The target is a DUF4325 domain-containing protein from Clostridium intestinale, possibly just one domain of it: MKIKIGFENEDGSEEIKVFESLKLKGRALRRYLEVQDVLEDAQRVGTFNTSHFDLMMEFIVECFGNKFTTDELLDGVDIEDIYLHYKTLSKEIQDKTTKKMKNISKN

The starting design is an 84-residue minibinder: GEYERMLERVIHQAARFGFPDPEQRGLREAAVRFLRAKVQGDGARAERVFDSVPPEFHDDLLDAEFFVRILIVHSEIQMRKRNQ

The predicted pose of the binder on its target:
Amino acid sequence: MKIKIGFENEDGSEEIKVFESLKLKGRALRRYLEVQDVLEDAQRVGTFNTSHFDLMMEFIVECFGNKFTTDELLDGVDIEDIYLHYKTLSKEIQDKTTKKMKNISKN
Amino acid sequence: GEYERMLERVIHQAARFGFPDPEQRGLREAAVRFLRAKVQGDGARAERVFDSVPPEFHDDLLDAEFFVRILIVHSEIQMRKRNQ
Repeated sequence: MKIKIGFENEDGSEEIKVFESLKLKGRALRRYLEVQDVLEDAQRVGTFNTSHFDLMMEFIVECFGNKFTTDELLDGVDIEDIYLHYKTLSKEIQDKTTKKMKNISKN
Repeated sequence: GEYERMLERVIHQAARFGFPDPEQRGLREAAVRFLRAKVQGDGARAERVFDSVPPEFHDDLLDAEFFVRILIVHSEIQMRKRNQ
């Protein structure tokens, strides 16, 4: 997966940099499940706050090998796209898990 | 006040995010009612609205709910920056 992040120059112009995610293996799956459990629980209880938003952004940064910070993500990507990026990573991890489980069950 | 106006703005923004097609106006209006009930803590009203929406759009409603929470947190951060 690739994402684009805008970096603001001193003159107010924007420089776009493109980053590519790591291979999303079992560690990424485990991390995703931990993050998703926390975010879903916060949503159900009504306690979603800044720490949950930061956790979602930390997950994105981790999937990209810490090549940018959560502050750079927050400042350089539109808020709608931050959420869409989280969903795209989540779907890629879920799709790989679903394929693996189907292959196991057929054996 | 300012906070309540922000809540109404982000509720409508999240409803449009979930249902961006101009032909989905009815679904967007239902999403607004659902999100407002959720933000107000009125679980019973939220459930009635949710159940009134066809099941194929339930995932879109849940997406909009996640997004409105993100928008509220982001807006609170921006409001704090403006007061500094």

The site on the target combines a hydrophobic patch (Phe48, Phe53, Met56, Ile79 and Tyr83) with polar neighbours such as Gln43, Glu80 and Lys87. Phe48 lies in a loop running from Gly46 to Asn49, while the others sit in helices. The binder meets this surface mainly with its fourth helix, joined by Phe17 from its first.

All structures and outcomes here are predictions, and no binding has been measured. Each mutant is made from the best design so far, the incumbent, and compared with it.

With p.Glu65His, predicted affinity falls. In the starting design, Glu65 on the fourth helix lies against the target's Gln43 and hydrogen-bonds to it. The histidine mutant cannot be placed reliably on the target. Its shorter, stiffer side chain may fail to reproduce that bond.

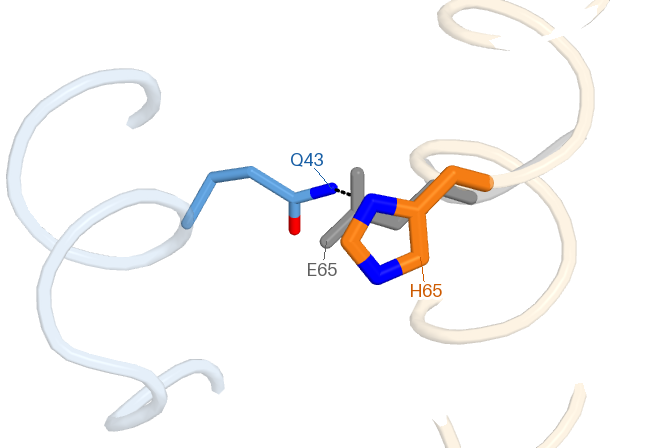
The p.Glu65His change beside target Gln43, with the old side chain gray, the new one orange and the target blue. Throughout, dashed lines are the polar contacts of just the one model drawn; the text follows the consensus of the predictions, so the two can differ.

The mutant p.Phe67Ser gives a predicted loss. Phe67, two residues along, rests against the target's Glu80 and Tyr83. Serine is small and polar, so it probably leaves that surface uncovered, although the mutant's position is too uncertain to show this.

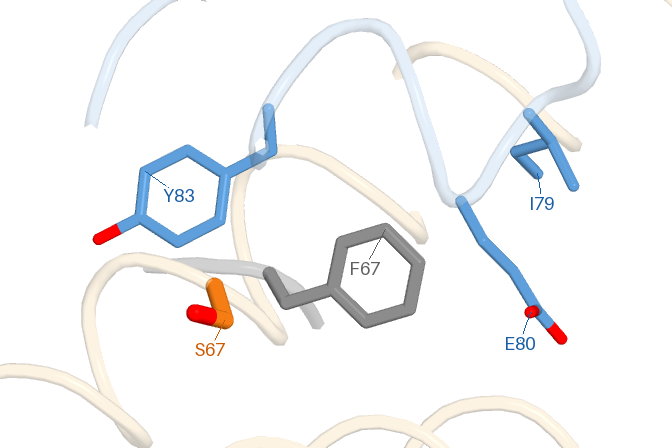
The p.Phe67Ser change with target Ile79, Glu80 and Tyr83.

Computed binding goes down with p.Asp63Ile. Asp63, on the same helix, forms a salt bridge with the target's Lys87. No dependable complex emerges for the mutant, plausibly because isoleucine offers the lysine no opposite charge.

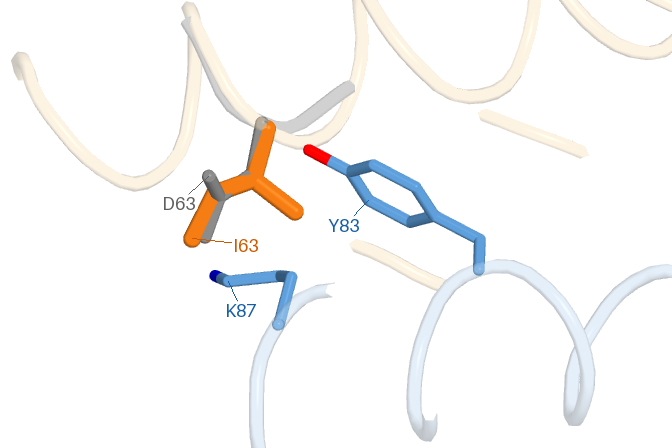
The p.Asp63Ile mutant laid onto the earlier design's pose, with target Tyr83 and Lys87.

For p.Glu47Ala, predicted affinity rises. This position is in the binder's third helix, and neither side chain makes lasting contact with the target, so the contacts do not explain the gain. Alanine favors helices and might steady the fold. This mutant becomes the incumbent.

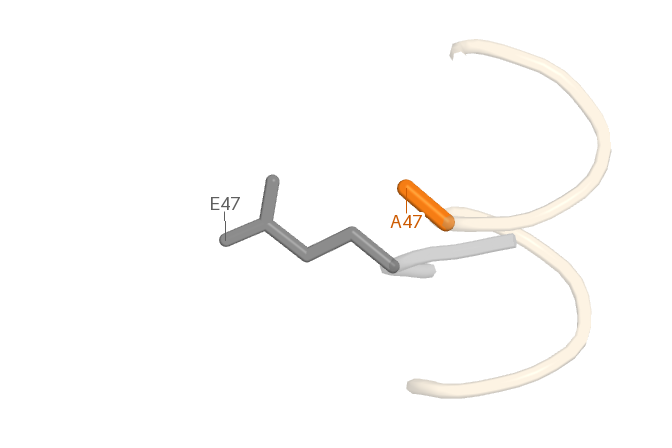
The p.Glu47Ala change, with no target residue near enough to draw.

The change p.Leu62Asp brings a predicted loss. Leu62, on the fourth helix, only grazes the target's Gln43, yet with aspartate the binder finds no clear placement. So light a contact explains little. A charged, poor helix former here may disturb the binder itself.

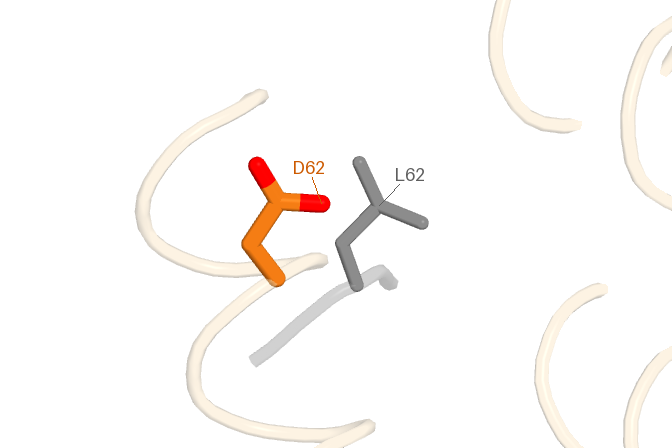
The p.Leu62Asp change, with no target residue close enough to appear.

With p.Pro22Gly + p.Arg69Gln, computed binding goes up sharply. Position 22 lies in a binder loop and has no steady contact with the target before or after. On the fourth helix, Gln69 leans on the target's Phe48 just as Arg69 did. Glycine loosens the backbone and glutamine removes a positive charge, but the contacts show no cause, and neither change can be credited alone. Both join Ala47 in the new incumbent.

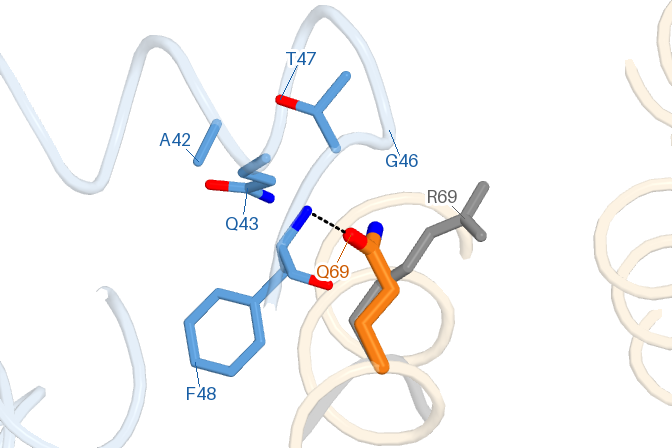
The p.Arg69Gln change with target Ala42, Gln43, Gly46, Thr47 and Phe48.

Predicted affinity falls steeply with p.Ile70Met. Ile70 sits at the centre of the hydrophobic patch, against the target's Phe48, Phe53, Met56, Ile79 and Tyr83, and methionine reaches the same residues. Elsewhere, binder Ile77 picks up target Thr50, while binder Asp63 stops packing against Tyr83 and Lys87. A longer, unbranched side chain may seat the helix differently even though its own neighbours stay the same.

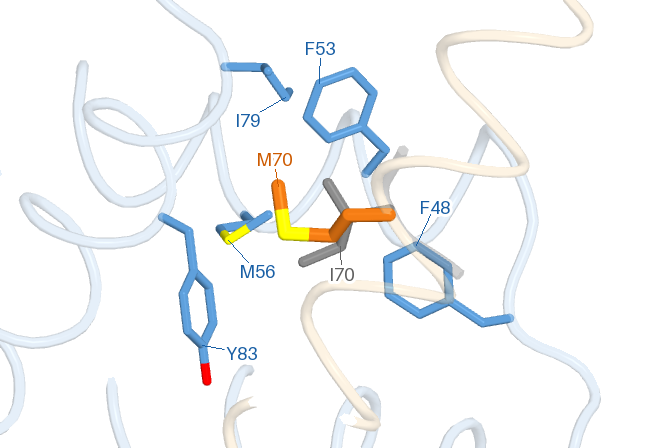
The p.Ile70Met change among target Phe48, Phe53, Met56, Ile79 and Tyr83.

The mutant p.Gln69Leu shows a large predicted loss. Gln69 lies against the target's Phe48, which might seem a good partner for leucine, but the model no longer settles on a binding arrangement. The position borders the target's loop, where a polar tip may matter more than extra hydrophobic surface.

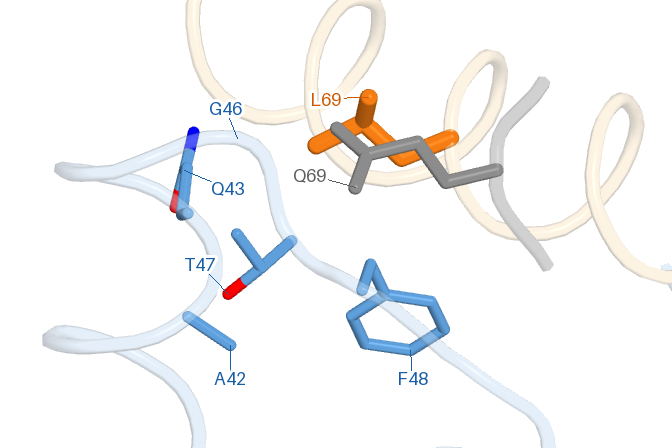
The p.Gln69Leu change near target Gln43, Gly46, Thr47 and Phe48.

For p.Phe67Ile, computed binding goes down a long way. In the incumbent, Phe67 covers the target's Ile79, Glu80 and Tyr83. Isoleucine keeps the hydrophobic character but, like serine, leaves the placement unresolved. This suggests that the broad, flat shape of the ring matters.

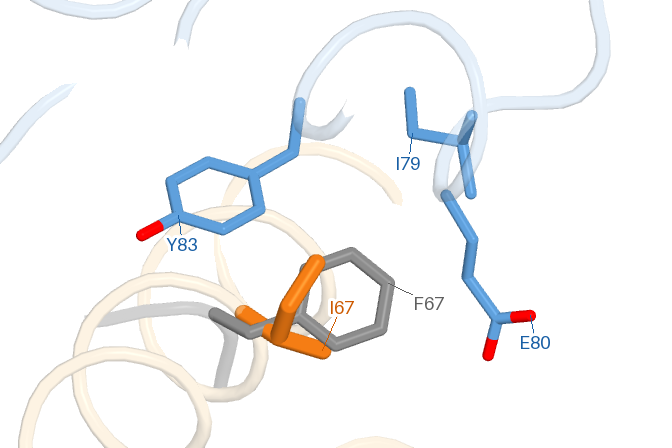
The p.Phe67Ile change facing target Ile79, Glu80 and Tyr83.

A large predicted loss follows p.Gln69Ile. Where glutamine rests on the target's Phe48, isoleucine yields no trustworthy complex. It branches at a different carbon from leucine and fares similarly, so the likelier problem is what they share: a shorter side chain with no polar end.

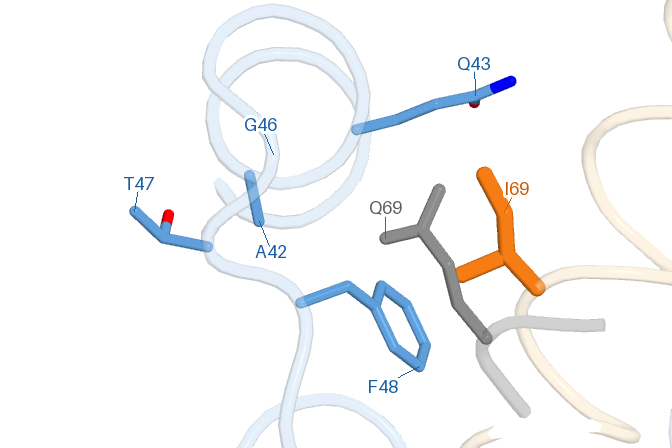
The p.Gln69Ile change near target Gln43, Gly46, Thr47 and Phe48.

With p.Phe67Tyr, predicted affinity falls sharply. Tyrosine retains the ring that meets the target's Ile79, Glu80 and Tyr83 and adds only a hydroxyl, yet the model cannot dock the mutant convincingly. There may be no room or partner for that group. Together with serine and isoleucine, this points to a close fit for phenylalanine.

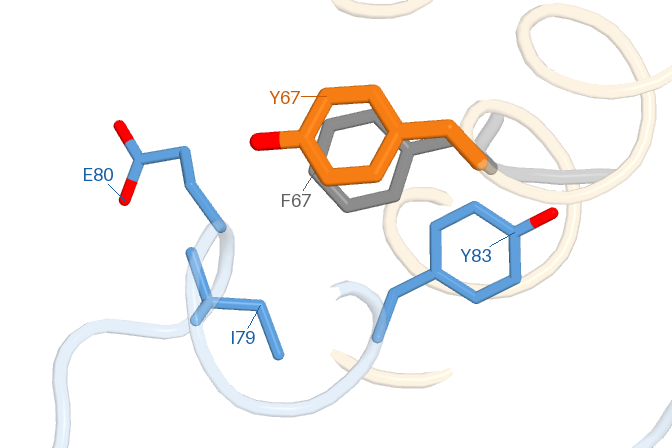
The p.Phe67Tyr change facing target Ile79, Glu80 and Tyr83.

The change p.Glu65Tyr produces a predicted gain. In this incumbent, Glu65 no longer holds a steady contact with the target, and tyrosine only brushes Gln43, Arg44 and Gly46. Next door, the backbone of binder Phe66 gains a hydrogen bond to Gln43, while that residue loses its packing against target Phe48 and Tyr83. The benefit may come from this local resettling. Histidine was tried when Glu65 still bonded to Gln43, so the two results are not directly comparable. Tyr65 is carried into the new incumbent.

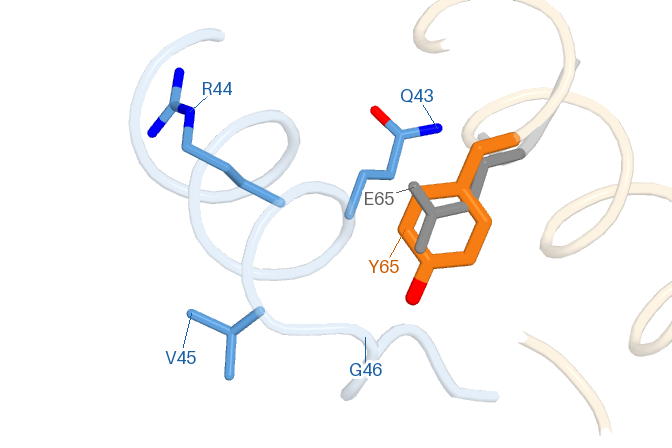
The p.Glu65Tyr change beside target Gln43, Arg44, Val45 and Gly46.

Computed binding goes down heavily with p.His74Ile. The binder's His74, further along the fourth helix, lies against the target's Phe53 and Ile79. Although both are hydrophobic, isoleucine leaves the binder without a well-defined position. A flat, partly polar ring may suit this spot better than a branched aliphatic group.

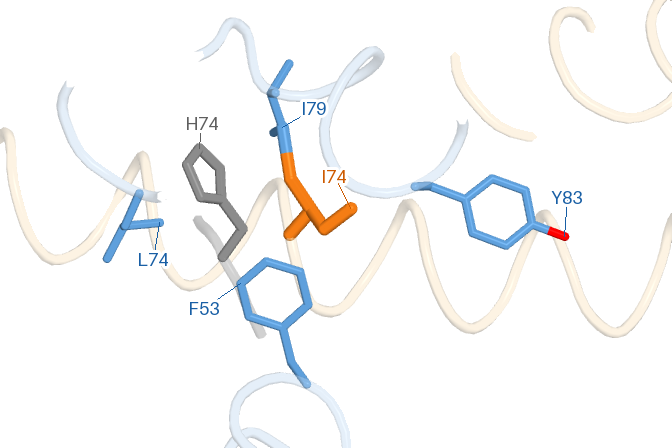
The binder's p.His74Ile change with target Phe53, Leu74, Ile79 and Tyr83.

For p.Val73Ala, predicted affinity falls. Val73 touches the target's Phe48, Asn49 and Phe53, and alanine keeps both rings while trading Asn49 for Thr50. Binder Phe66 gains contact with target Phe48 and Tyr86, and binder Ile77 with Thr50, but the backbone bond from Phe66 to Gln43 disappears. The helix seems to shift around the smaller residue, and the new contacts do not compensate.

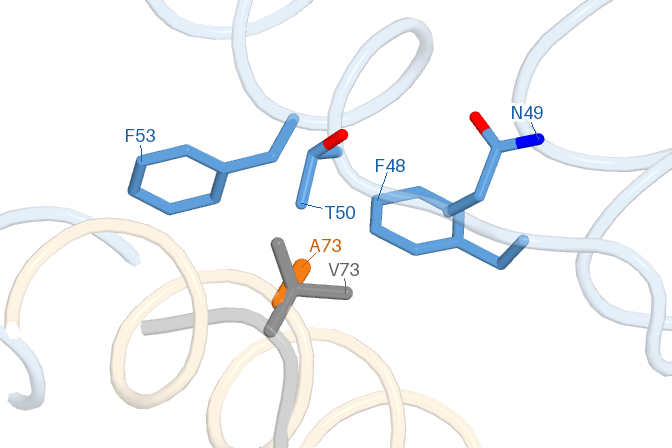
The p.Val73Ala change with target Phe48, Asn49, Thr50 and Phe53.

The mutant p.Ile11Val + p.Ile70Val leaves predicted affinity about level. Position 11, in the binder's first helix, has no steady target contact either way, and Val70 keeps all of isoleucine's partners. Binder Gln13 gains a hydrogen bond to target Glu80, the Asp63 backbone gains one to Tyr83, and Phe66 meets Phe48. In exchange, binder Phe17 loses target Leu84, Asp63 stops packing on Lys87, and the Phe66 bond to Gln43 goes. Valine, branched like isoleucine, appears tolerable at 70, though it is not tested alone. The incumbent stays.

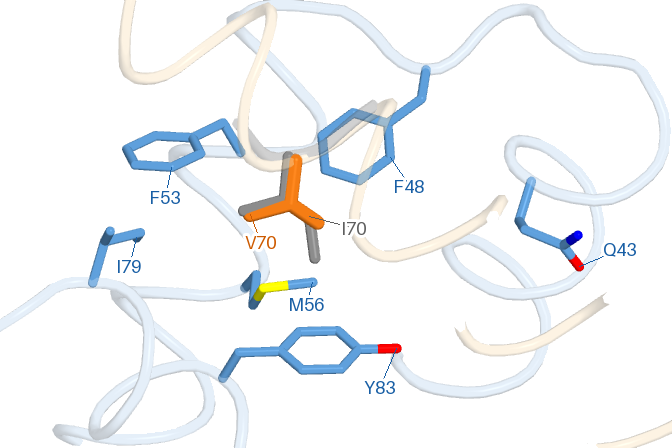
The p.Ile70Val change with target Gln43, Phe48, Phe53, Met56, Ile79 and Tyr83.

With p.Phe66Met, there is a large predicted loss. Phe66 packs against the target's Gln43 and bonds to it through the backbone. Methionine lacks that bond but spreads across Leu39, Gln43, Phe48, Met56 and Tyr83, and binder Leu62 and Tyr65 form new hydrogen bonds to Gln43. Meanwhile, binder Asp63 loses its packing on Tyr83, Leu71 loses Ile79, and Gln69 loses a bond it makes to the Gln43 backbone in this incumbent. The flexible side chain may draw the helix out of its better seating, so wider contact need not mean a better fit.

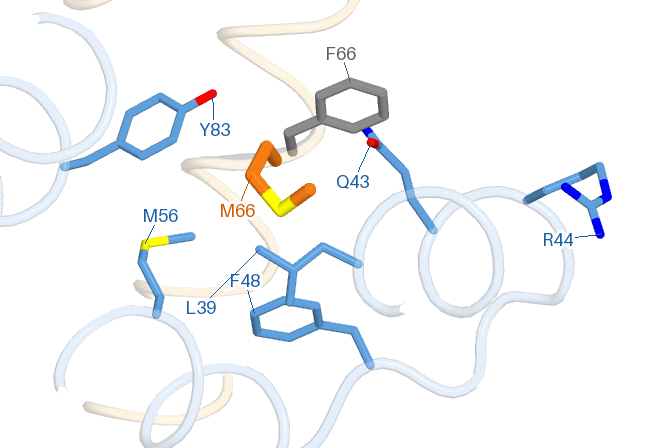
The p.Phe66Met change with target Leu39, Gln43, Arg44, Phe48, Met56 and Tyr83.

Predicted affinity falls far with p.Leu71Val. Leu71, on the fourth helix, reaches the target's Ile79, and with valine no reliable arrangement is found. Valine is shorter and less comfortable in a helix, and either property could contribute.

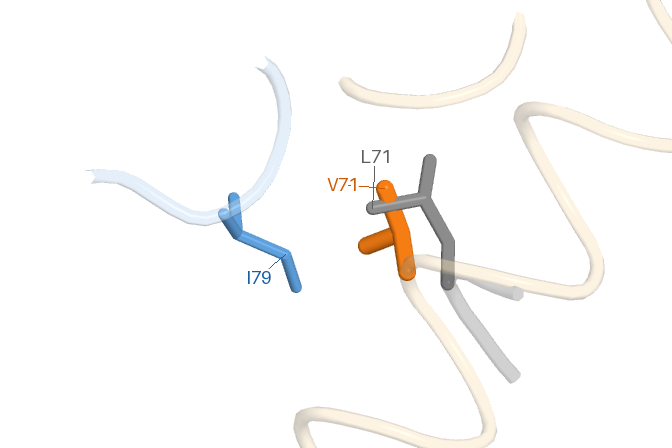
The p.Leu71Val change beside target Ile79.

For p.Gln69Asn, computed binding goes down sharply. Gln69 packs against the target's Gln43 and Phe48 and hydrogen-bonds to the Gln43 backbone. Asparagine, the same amide on a shorter stalk, keeps only Phe48. Binder Tyr65 now packs on Gln43 and bonds to its backbone, and Phe66 gains Leu39. However, Phe66 loses its bond to Gln43, and binder Asp63 and His74 lose their packing on Tyr83 and Phe53, respectively. Taken with leucine and isoleucine, this suggests that position 69 needs reach as well as polarity.

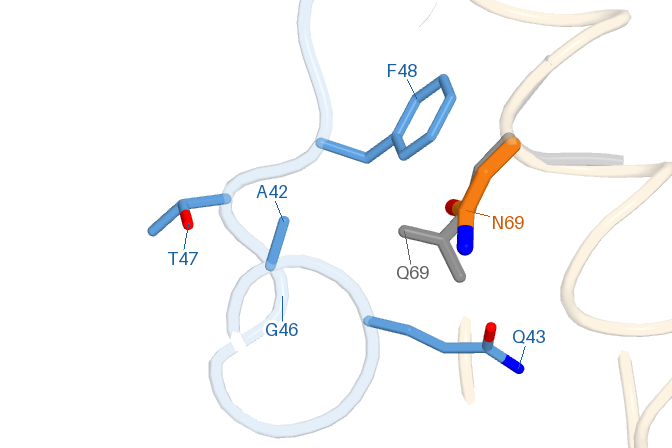
The p.Gln69Asn change with target Ala42, Gln43, Gly46, Thr47 and Phe48.

The best design overall is p.Pro22Gly + p.Glu47Ala + p.Glu65Tyr + p.Arg69Gln, with a confidently modelled interface and a large predicted gain over the start: GEYERMLERVIHQAARFGFPDGEQRGLREAAVRFLRAKVQGDGARAARVFDSVPPEFHDDLLDAYFFVQILIVHSEIQMRKRNQ

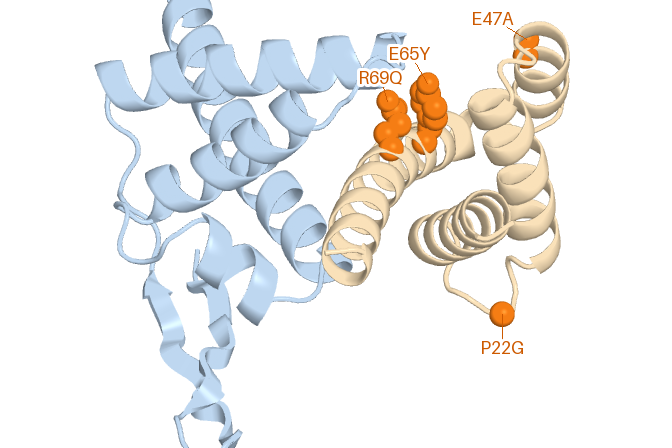
The whole final complex, with the target pale blue, the binder pale orange and the side chains that differ from the start as orange spheres.

For this target, the predictions favor a helix that fits closely over the hydrophobic patch. Binder position 70 carries the centre and suits a compact, branched side chain: isoleucine, or possibly valine. Around it, they favor Phe67 against target Glu80 and Tyr83, Leu71 against Ile79, Val73 against Phe48 and Phe53, and the His74 ring against Phe53 and Ile79. Binder Phe17 and Ile77 add packing, though neither is varied here.

At the polar rim, the predictions favor an acidic residue at 63 for the target's Lys87, and phenylalanine at 66 and glutamine at 69 around its Gln43. They also favor tyrosine at 65 and leucine at 62, which make only light contact. Ala47 and Gly22 are retained away from the interface, the latter without a test of its own.

The predictions argue against methionine at 66 or 70, shorter side chains at 69, 71 or 73, aspartate at 62, isoleucine at 63 or 74, and even a close relative of phenylalanine at 67. What they favor is a matching shape at each position, with the polar contacts preserved, more than added hydrophobicity or extra contacts.